# Nanobody Variants Against TsaE: Questions and Worked Answers

Target, the tRNA threonylcarbamoyladenosine biosynthesis protein TsaE from an Elusimicrobiota bacterium (possibly one domain of it): MNTFKTSSPDETIDVAKDFAKKLCAGDFILLNGDIGCGKTTFLRGILEYLGSKKRVISSSFVLMRIYETKSFNIVHLDLYRTSGEFNYLELLEYADDRTVVAIEWPYDVSKYIRFKPYVIDIKLLKNDERRIVIKKYG
Starting design, a nanobody: EVQLVESGGGLVQAGGSLRLFCAASGFSVSSYDMAWLRQAPGKRREWVALIADDGTLFYADSVKDRFTISRDNAKNTVSLQMNSLKPEDTAIYFCARVRRYRPDLWGQGTQVTVSS

Backbone model:
């Protein structure tokens, strides 16, 4: 099952926690959806399941955050403010066999994330409901 | 047998130029992302330039506008033209095949030394 409907932030967090059980080091997560749709809530659910501690904020320019977890590190990139000008080599710097990279607003970078990315589409519906679609490619 | 062999390294004065070559055997360079990385003494290996399988080029900020990566499909080679060299460019340079976001095949490396 890869399509979910939620009616509250707690339900979105629960979907994200179940998803997080599938994550392996080296995975990419591409988070799509308009502002306010629940991308941050979904990411919070992932981080809660994994028991994360925030360690390093690398750059205010890219809004990158690094979280340590028991299983692997999570690098969170929010590319909204870059308007698609993020350098793919910077992304590769963080891609290793001990890290999961989660990208909000991937823009054109997504066309180079071709091996086994999870693509998560979140759409706001009526009555504060969300549709969450989770697909794994590759 | 798949392998990568780098050449063209050497000693050069600051401000000078050097061209590195990478010969691939056992696979086609046009079918993969190919990259140059470098490692200076006491430092970790860093990305320098990448040519994607679709021909798109990427450069580290530190070498942008000075270095040019290119691919010759007929000779099955990847090259790195390095202009306006600085002492901080001194390193062992490695050619790499990139799969699944990481190098999965490396050459032996070629030393580049930039003197003042």
């Amino acid at each position: 099952m890869n399509t979910f409907k939620t009616s509250s932030p707690d339900e979105t967090i629960d979907v994200a926690k179940d998803f997080a059980k599938k994550l392996c080091a080296g995975d990419f997560i591409l988070l799509n959806g308009d502002i306010g749709c629940g991308k941050t809530t979904f990411l919070r659910g992932i981080l809660e399941y994994l028991g994360s501690k925030k360690r390093v904020i690398s750059s205010s320019f890219v809004l990158m955050r690094i979280y340590e977890t028991k299983s692997f590190n999570i690098v969170h990139l929010d590319l909204y403010r870059t308007s698609g000008e993020f350098n793919y080599l910077e992304l590769l710097e963080y891609a290793d066999d001990r890290t999961v990279v989660a990208i909000e607003w991937p823009y054109d970078v997504s066309k180079y994330i071709r091996f086994k990315p999870y693509v998560i589409d979140i759409k706001l519906l009526k009555n504060d409901e969300r549709r969450i679609v989770i697909k794994k490619y590759g | 047998e798949v392998q990568l062999v780098e050449s063209g390294g050497g000693l050069v004065q600051a401000g000078g130029s050097l061209r590195l070559f990478c010969a691939a055997s056992g696979f086609s360079v046009s079918s993969y992302d190919m990259a140059w990385l470098r490692q200076a003494p006491g430092k970790r290996r860093e990305w320098v330039a990448l040519i994607a399988d679709d021909g798109t080029l990427f450069y580290a900020d530190s070498v942008k506008d000075r270095f040019t990566i290119s691919r010759d499909n007929a000779k099955n080679t990847v090259s790195l033209q390095m202009n306006s060299l600085k002492p901080e460019d001194t390193a062992i340079y490695f050619c790499a095949r990139v799969r699944r976001y990481r190098p999965d095949l490396w050459g032996q490396g070629t030393q580049v030394t930039v003197s003042s």

TsaE takes part in making a modified base found in tRNA. Residues are numbered sequentially along each chain shown, not by an antibody scheme. Every structure and every outcome below comes from a structure prediction model; nothing here is measured.

The site combines a greasy helix (target Tyr88 to Tyr94, including Leu89, Leu91 and Leu92), the neighboring Phe28, an acidic loop with Asp96 and Asp97, and a loop running from Lys111 to Phe115. In the starting design, binder Asp33 and Asp53 form salt bridges with target Arg114. CDR2 residues Leu50, Thr56 and Phe58 lie against the helix and target Tyr112, while CDR3 supplies Arg100, Tyr101 and Arg102. Each variant below is built on the working design, meaning the best one so far.

## p.Thr56Ile + p.Tyr101Met + p.Arg102Ile

Q: Thr56 hydrogen-bonds to target Tyr112 and packs against it. Tyr101 lies among target Phe28, Leu92, Ile113 and Phe115, and its side chain bonds to the backbone of Arg114 and Phe115. Arg102 rests on Asp96 and Asp97. What happens when all three become hydrophobic?

A: Computed binding is about level, so the working design stays. The binder shifts: Met101 touches target Phe28, Tyr88, Tyr112 and Phe115, Ile102 reaches Phe28, Ala95 and Asp96, and Ile56 has no steady partner. New greasy contacts probably offset the lost polar ones.

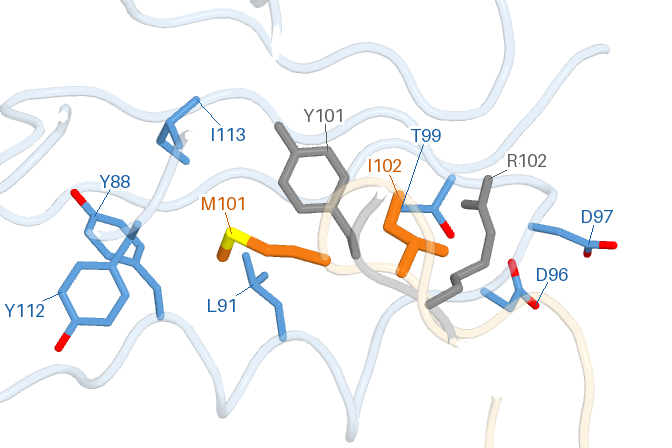
Close-up of p.Tyr101Met and p.Arg102Ile, with old side chains gray, new ones orange and target residues blue, including Tyr88, Asp96 and Tyr112. The close-ups each come from a single predicted structure, whose polar contacts are dashed; a bond that most other predictions lack is treated as absent in the text.

## p.Asp54Glu + p.Phe58Asn + p.Tyr101Asn

Q: In CDR2, Asp54 makes only marginal contact with target Tyr112, while Phe58 packs on Tyr88, Leu89 and Tyr112. Tyr101 has the contacts described above. Can a longer acid and two asparagines improve on them?

A: No, this variant underperforms the working design in silico and is dropped. Glu54 gains a salt bridge with target Arg114, but Asn58 loses Tyr112, and Asn101 keeps only Leu92 plus a hydrogen bond to Tyr88. Small polar side chains probably suit this greasy surface poorly, though the three mutations cannot be separated.

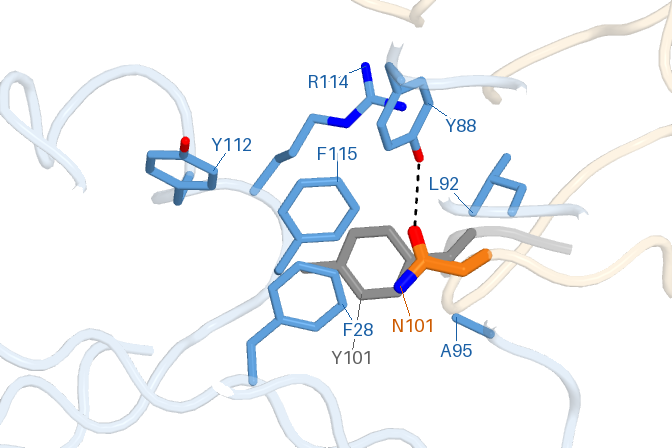
Close-up of p.Tyr101Asn with target Phe28, Tyr88, Leu92 and Phe115.

## p.Tyr101Pro

Q: The same CDR3 tyrosine now changes alone, to proline. Does the site miss it?

A: It appears to: computed binding goes down, and the working design is unchanged. Pro101 touches only target Ala95, and Thr56 loses its hydrogen bond to Tyr112. Proline is smaller and has no hydroxyl, so it likely cannot replace the tyrosine's broad contact.

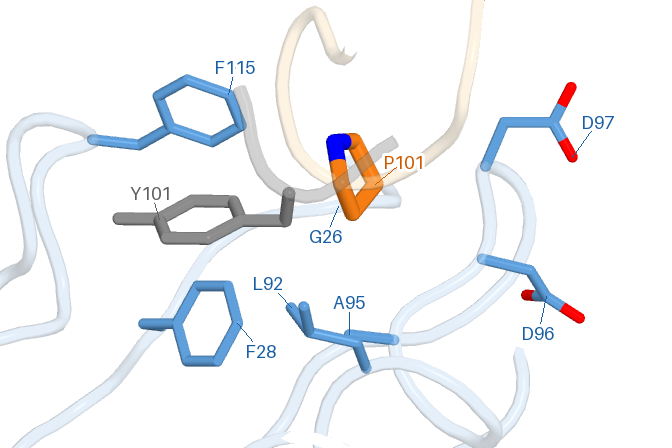
Close-up of p.Tyr101Pro with target Phe28, Leu92, Ala95 and Phe115.

## p.Thr56Ile

Q: Thr56 both bonds to and packs on target Tyr112. What is the hydrogen bond worth when isoleucine replaces threonine by itself?

A: Little, it seems, because computed binding barely moves. Ile56 still packs on Tyr112, and that contact may make up for the missing bond. The working design keeps its threonine.

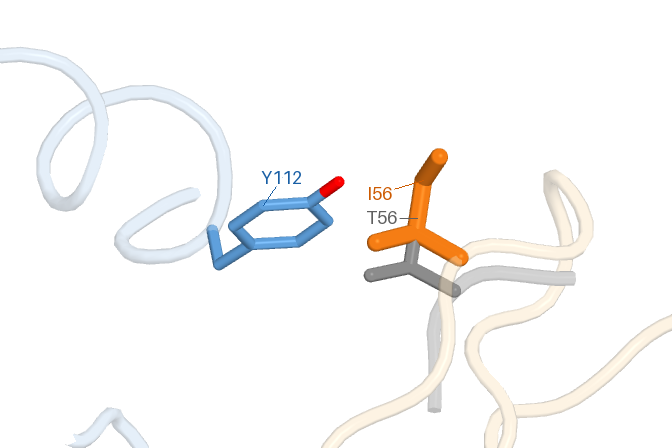
Close-up of p.Thr56Ile with target Tyr112.

## p.Phe58Leu

Q: Phe58, in CDR2, packs on target Tyr88, Leu89 and Tyr112. Is another hydrophobic side chain, leucine, good enough?

A: This variant falls far behind the working design in silico and is rejected. The model finds no placement it trusts, so there are no new contacts to interpret. Leucine is greasy but lacks the aromatic ring, which may be what matters beside two tyrosines.

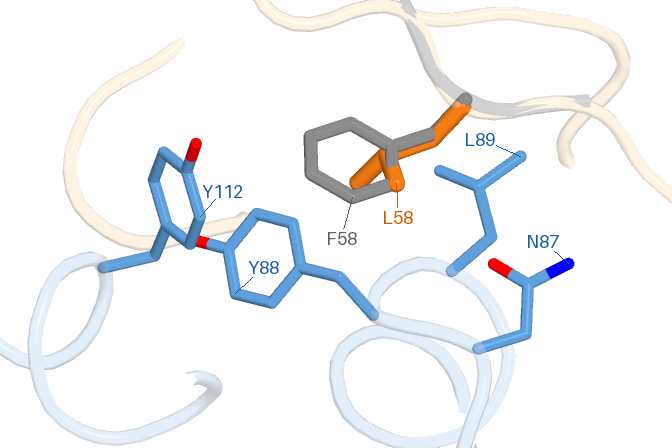
Close-up of p.Phe58Leu, with the variant laid onto the earlier design's pose, near target Tyr88, Leu89 and Tyr112.

## p.Thr56Ser + p.Tyr101Met + p.Arg102Pro

Q: Thr56 touches target Tyr112, Tyr101 the greasy patch and Arg102 the two aspartates. How does this trio compare with the earlier one at the same positions?

A: Computed binding drops sharply, and the working design stands. No reliable pose emerges. Met101 was tolerated in the earlier trio, so Ser56 or Pro102 may be at fault; proline's rigidity is a plausible cause, but nothing here isolates it.

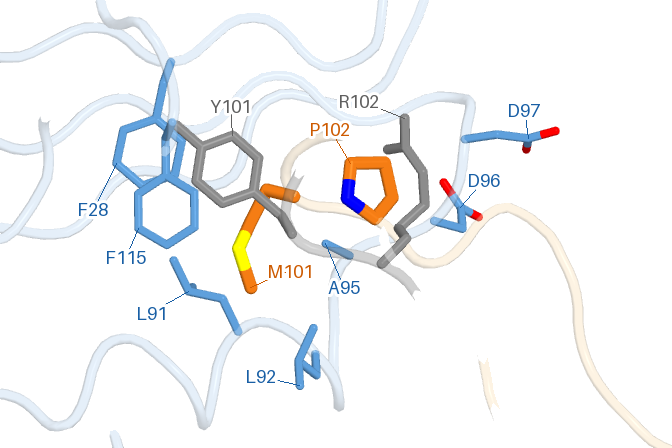
Close-up of p.Tyr101Met and p.Arg102Pro with target Phe28, Leu92, Asp96 and Asp97.

## p.Tyr101Trp

Q: If Tyr101 works through its contacts with target Phe28, Leu92, Ile113 and Phe115, does a larger aromatic ring do better?

A: It underperforms in silico, so tyrosine remains. Trp101 actually touches more of the target, including Gly26, Phe28, Leu91, Ala95, Val101 and Phe115. The binder shifts, however, and Asp53 loses Arg114 while Thr56 loses Tyr112. The contacts alone do not settle the matter; the extra bulk may fit badly.

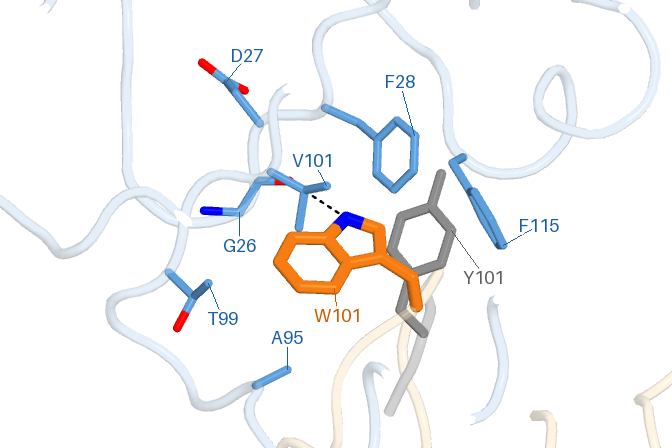
Close-up of p.Tyr101Trp with target Gly26, Phe28, Ala95, Val101 and Phe115.

## p.Asp33Glu + p.Leu50Pro + p.Arg100Thr

Q: Asp33, in CDR1, pairs with target Arg114; Leu50, in CDR2, packs on Leu89; Arg100, in CDR3, packs on Phe115. Can all three change together?

A: Not according to the model: computed binding falls a long way and the working design is kept. With no dependable pose, the contacts explain nothing, and blame cannot be divided among the three.

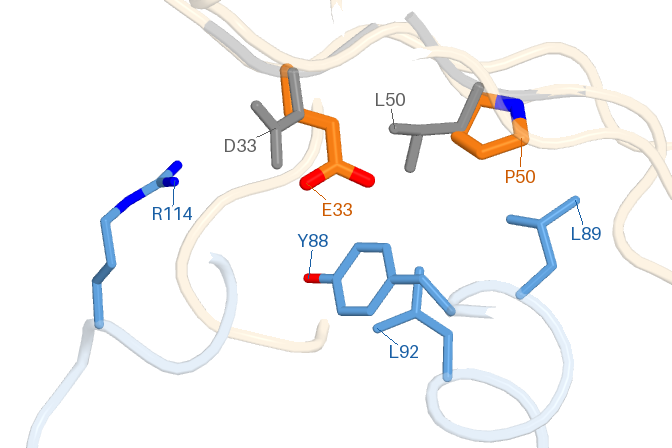
Close-up of p.Leu50Pro and p.Asp33Glu, with the variant laid onto the earlier design's pose, near target Leu89, Leu92 and Arg114.

## p.Tyr59Phe

Q: Tyr59, at the end of CDR2, bonds to target Asn87 through its backbone. Does its side-chain hydroxyl matter?

A: Computed binding stays about the same, and the working design is not replaced. Phe59 keeps the backbone bond, and nearby Ala52 now touches target Tyr112. The hydroxyl is probably dispensable.

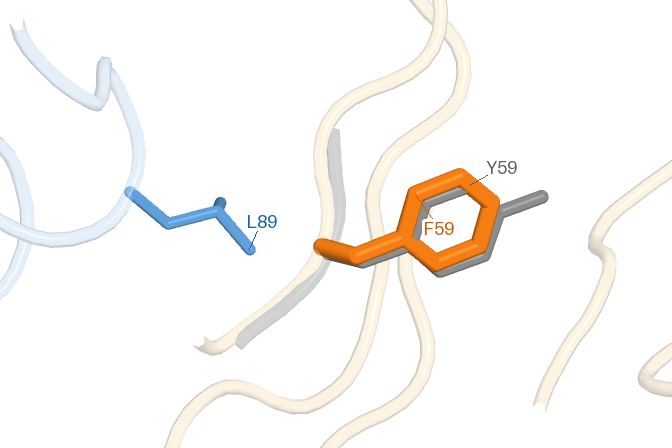
Close-up of p.Tyr59Phe with target Leu89.

## p.Tyr59Trp

Q: Would a bulkier ring at position 59 disturb that backbone bond to target Asn87?

A: It does not, and the variant is again roughly even with the working design, which carries on. Ala52 gains the same contact with Tyr112. The backbone likely matters more here than the side chain.

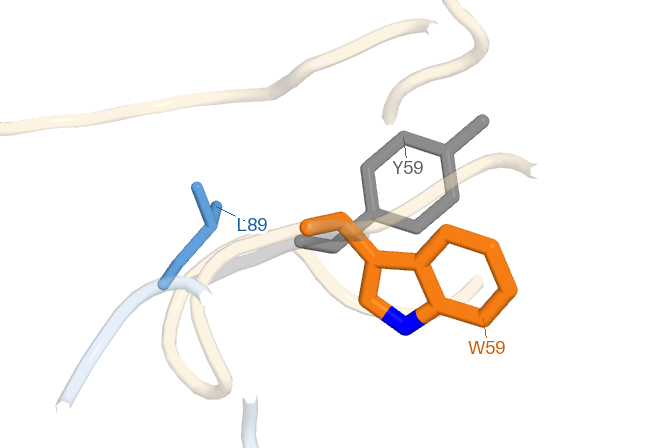
Close-up of p.Tyr59Trp with target Leu89.

## p.Arg102Gly

Q: Arg102, in CDR3, rests on target Asp96 and Asp97. What if its side chain is removed?

A: Computed binding goes down, leaving the working design in place. The binder shifts, bringing Leu37 onto target Leu92 and Arg44 onto Tyr94, but Leu50 and Thr56 lose their partners. Gly102 itself makes only faint contact with Leu92, Ala95 and Asp96, probably because it has no side chain to fill the space.

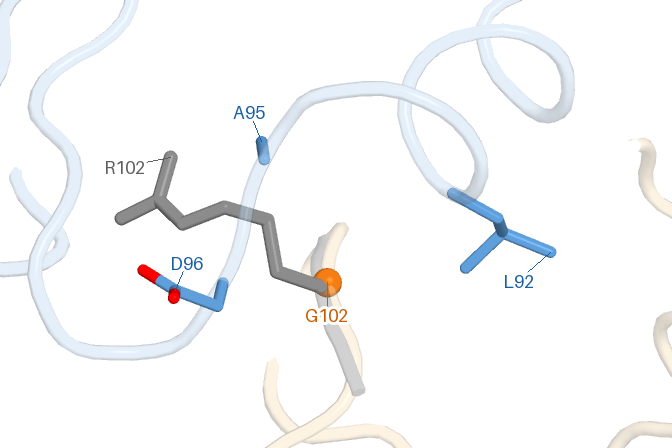
Close-up of p.Arg102Gly, with the old binder laid onto the new pose, near target Leu92, Ala95 and Asp96.

## p.Arg102Leu

Q: The same arginine, facing the same two aspartates, becomes leucine. Does giving up its positive charge cost anything?

A: This variant outperforms in silico and becomes the working design. Leu102 packs on target Gly26, Phe28, Ala95 and Asp96. The binder shifts, with Leu37 meeting Leu92 and Arg44 meeting Tyr94, although Asp53 loses Arg114 and Thr56 loses Tyr112. Greasy contact probably outweighs the lost charge.

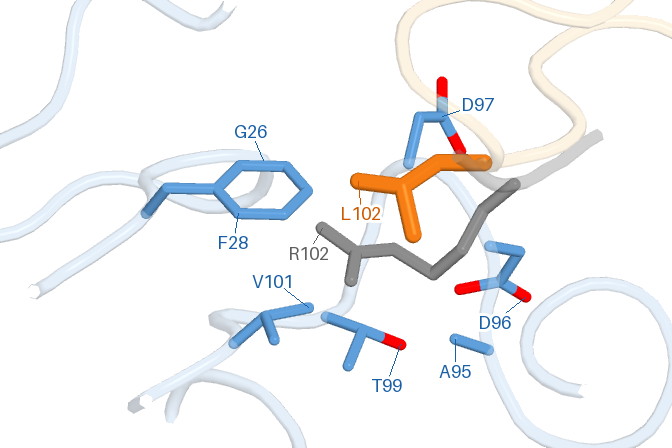
Close-up of p.Arg102Leu, with the old binder laid onto the new pose, near target Gly26, Phe28, Ala95 and Asp96.

## p.Pro103Gly

Q: Next to the new leucine, Pro103 packs on target Leu92 and Asp96 and shares a backbone-to-backbone hydrogen bond with Asp97. Is that bond sufficient without the proline ring?

A: Apparently not, since computed binding goes down and Pro103 is retained. Gly103 keeps the bond but loses the packing, and Leu102 loses Gly26. Glycine offers less surface and more flexibility, either of which could hurt.

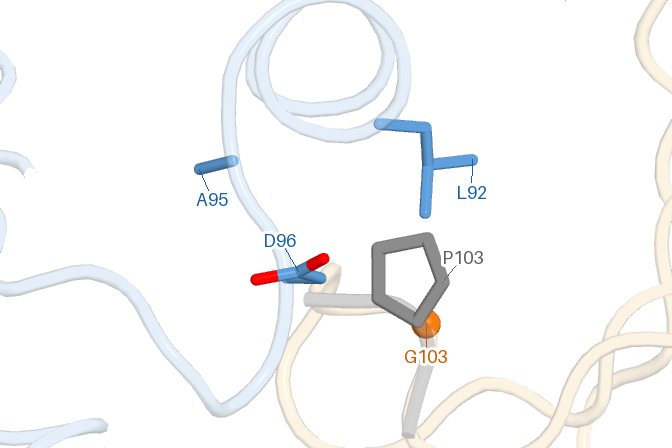
Close-up of p.Pro103Gly with target Leu92, Ala95 and Asp96.

## p.Leu50Phe

Q: Leu50, in CDR2, packs on target Leu89. Does a larger aromatic side chain help?

A: Yes, computed binding goes up, and the working design now carries Phe50. It packs on both Leu89 and Leu92, so the gain plausibly comes from covering more of the greasy helix.

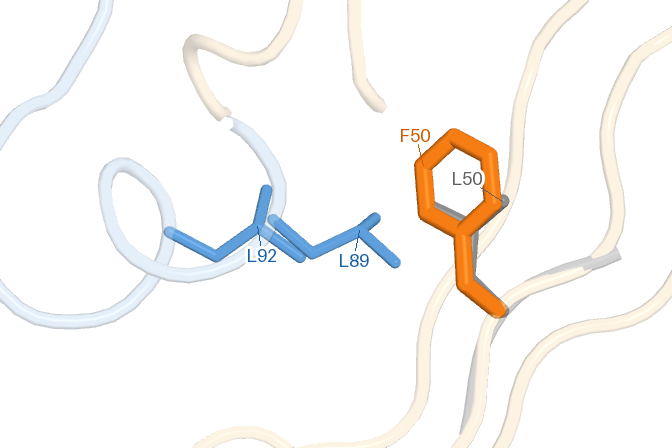
Close-up of p.Leu50Phe with target Leu89 and Leu92.

## p.Arg100Gly

Q: In the current pose, the Arg100 side chain bonds to the backbone of target Gly26 and Phe115 and also packs on Phe115. Can glycine stand in?

A: The variant underperforms in silico and is set aside. Gly100 only grazes Phe28 and Phe115. Asp33 regains its salt bridge with Arg114, yet that seems not to repay the lost arginine contacts.

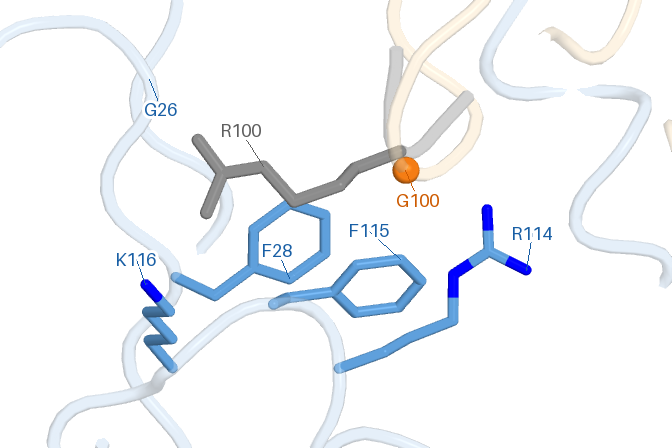
Close-up of p.Arg100Gly with target Gly26, Phe28, Arg114 and Phe115.

## p.Ala52Met + p.Arg100Gly + p.Tyr101Leu

Q: Ala52, in CDR2, has no steady partner, Arg100 holds the contacts just described, and Tyr101 now packs on target Tyr88, Leu89, Leu91 and Phe115. Does glycine at 100 fare differently in this company?

A: It does: computed binding goes up, and this variant becomes the working design. Met52 packs on Tyr112, and Leu101 on Tyr88, Leu89, Leu91 and Tyr112. Asp53 pairs with Arg114 again, while Arg45 loses its contacts with Leu92, Glu93 and Ala95. Added hydrophobic contact likely helps, but the shares of Met52 and Leu101 remain unknown.

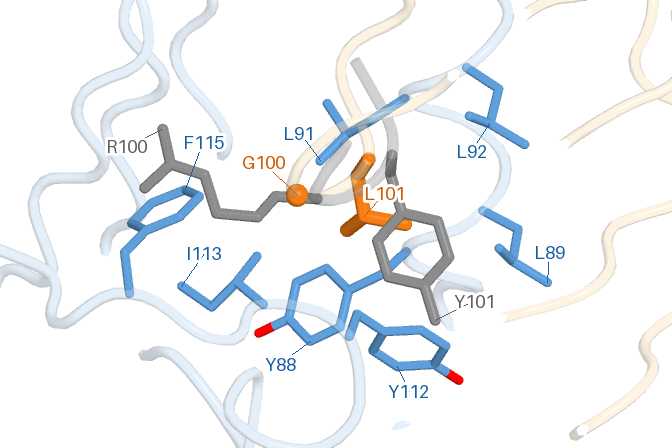
Close-up of p.Tyr101Leu and p.Arg100Gly with target Tyr88, Leu89, Leu91, Tyr112 and Phe115.

## The Final Design

The last variant is the overall best, and it is predicted to bind far better than the starting design. It combines p.Leu50Phe, p.Ala52Met, p.Arg100Gly, p.Tyr101Leu and p.Arg102Leu.

Final design: EVQLVESGGGLVQAGGSLRLFCAASGFSVSSYDMAWLRQAPGKRREWVAFIMDDGTLFYADSVKDRFTISRDNAKNTVSLQMNSLKPEDTAIYFCARVRGLLPDLWGQGTQVTVSS

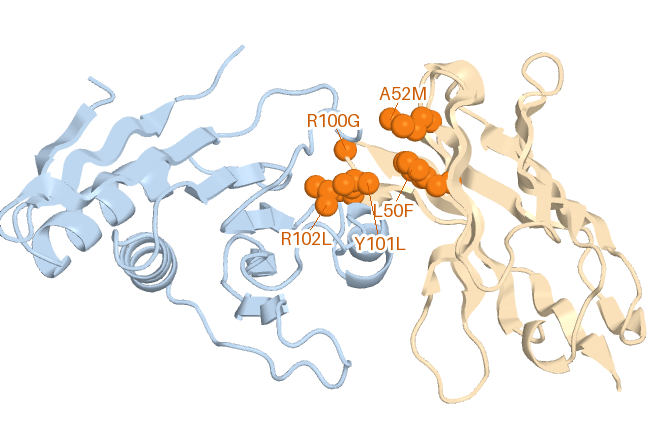
The whole final complex, with the target pale blue, the binder pale orange and the changed side chains as orange spheres.

## What This Target Wants From a Binder

The predictions favor a greasy surface laid along the target's helix and Tyr112. At position 50, phenylalanine beats leucine. Position 58 favors its original phenylalanine: leucine alone is far worse, and asparagine appears in a losing group. At 102, leucine beats arginine while glycine loses to it, so a hydrophobic side chain of moderate size looks best; proline there is suspect but was never tested alone.

Position 101 is subtler. Proline and tryptophan each fall short of tyrosine in the original setting, whereas leucine succeeds only as part of a group. Methionine at 52 shares that success, so its own value is unproven. Glycine at 100 costs binding alone and is acceptable only in that same company.

Pro103 is worth keeping for its packing as well as its backbone bond. Positions 56 and 59 are more forgiving: isoleucine at 56, and phenylalanine or tryptophan at 59, change little. Asp53 pairs with target Arg114 in the final design, but this bond vanishes in one improved variant, so it looks helpful rather than essential. Above all, the predictions advise against trading greasy contact for small or polar side chains, and against assuming that a bigger ring or more contacts must mean better binding.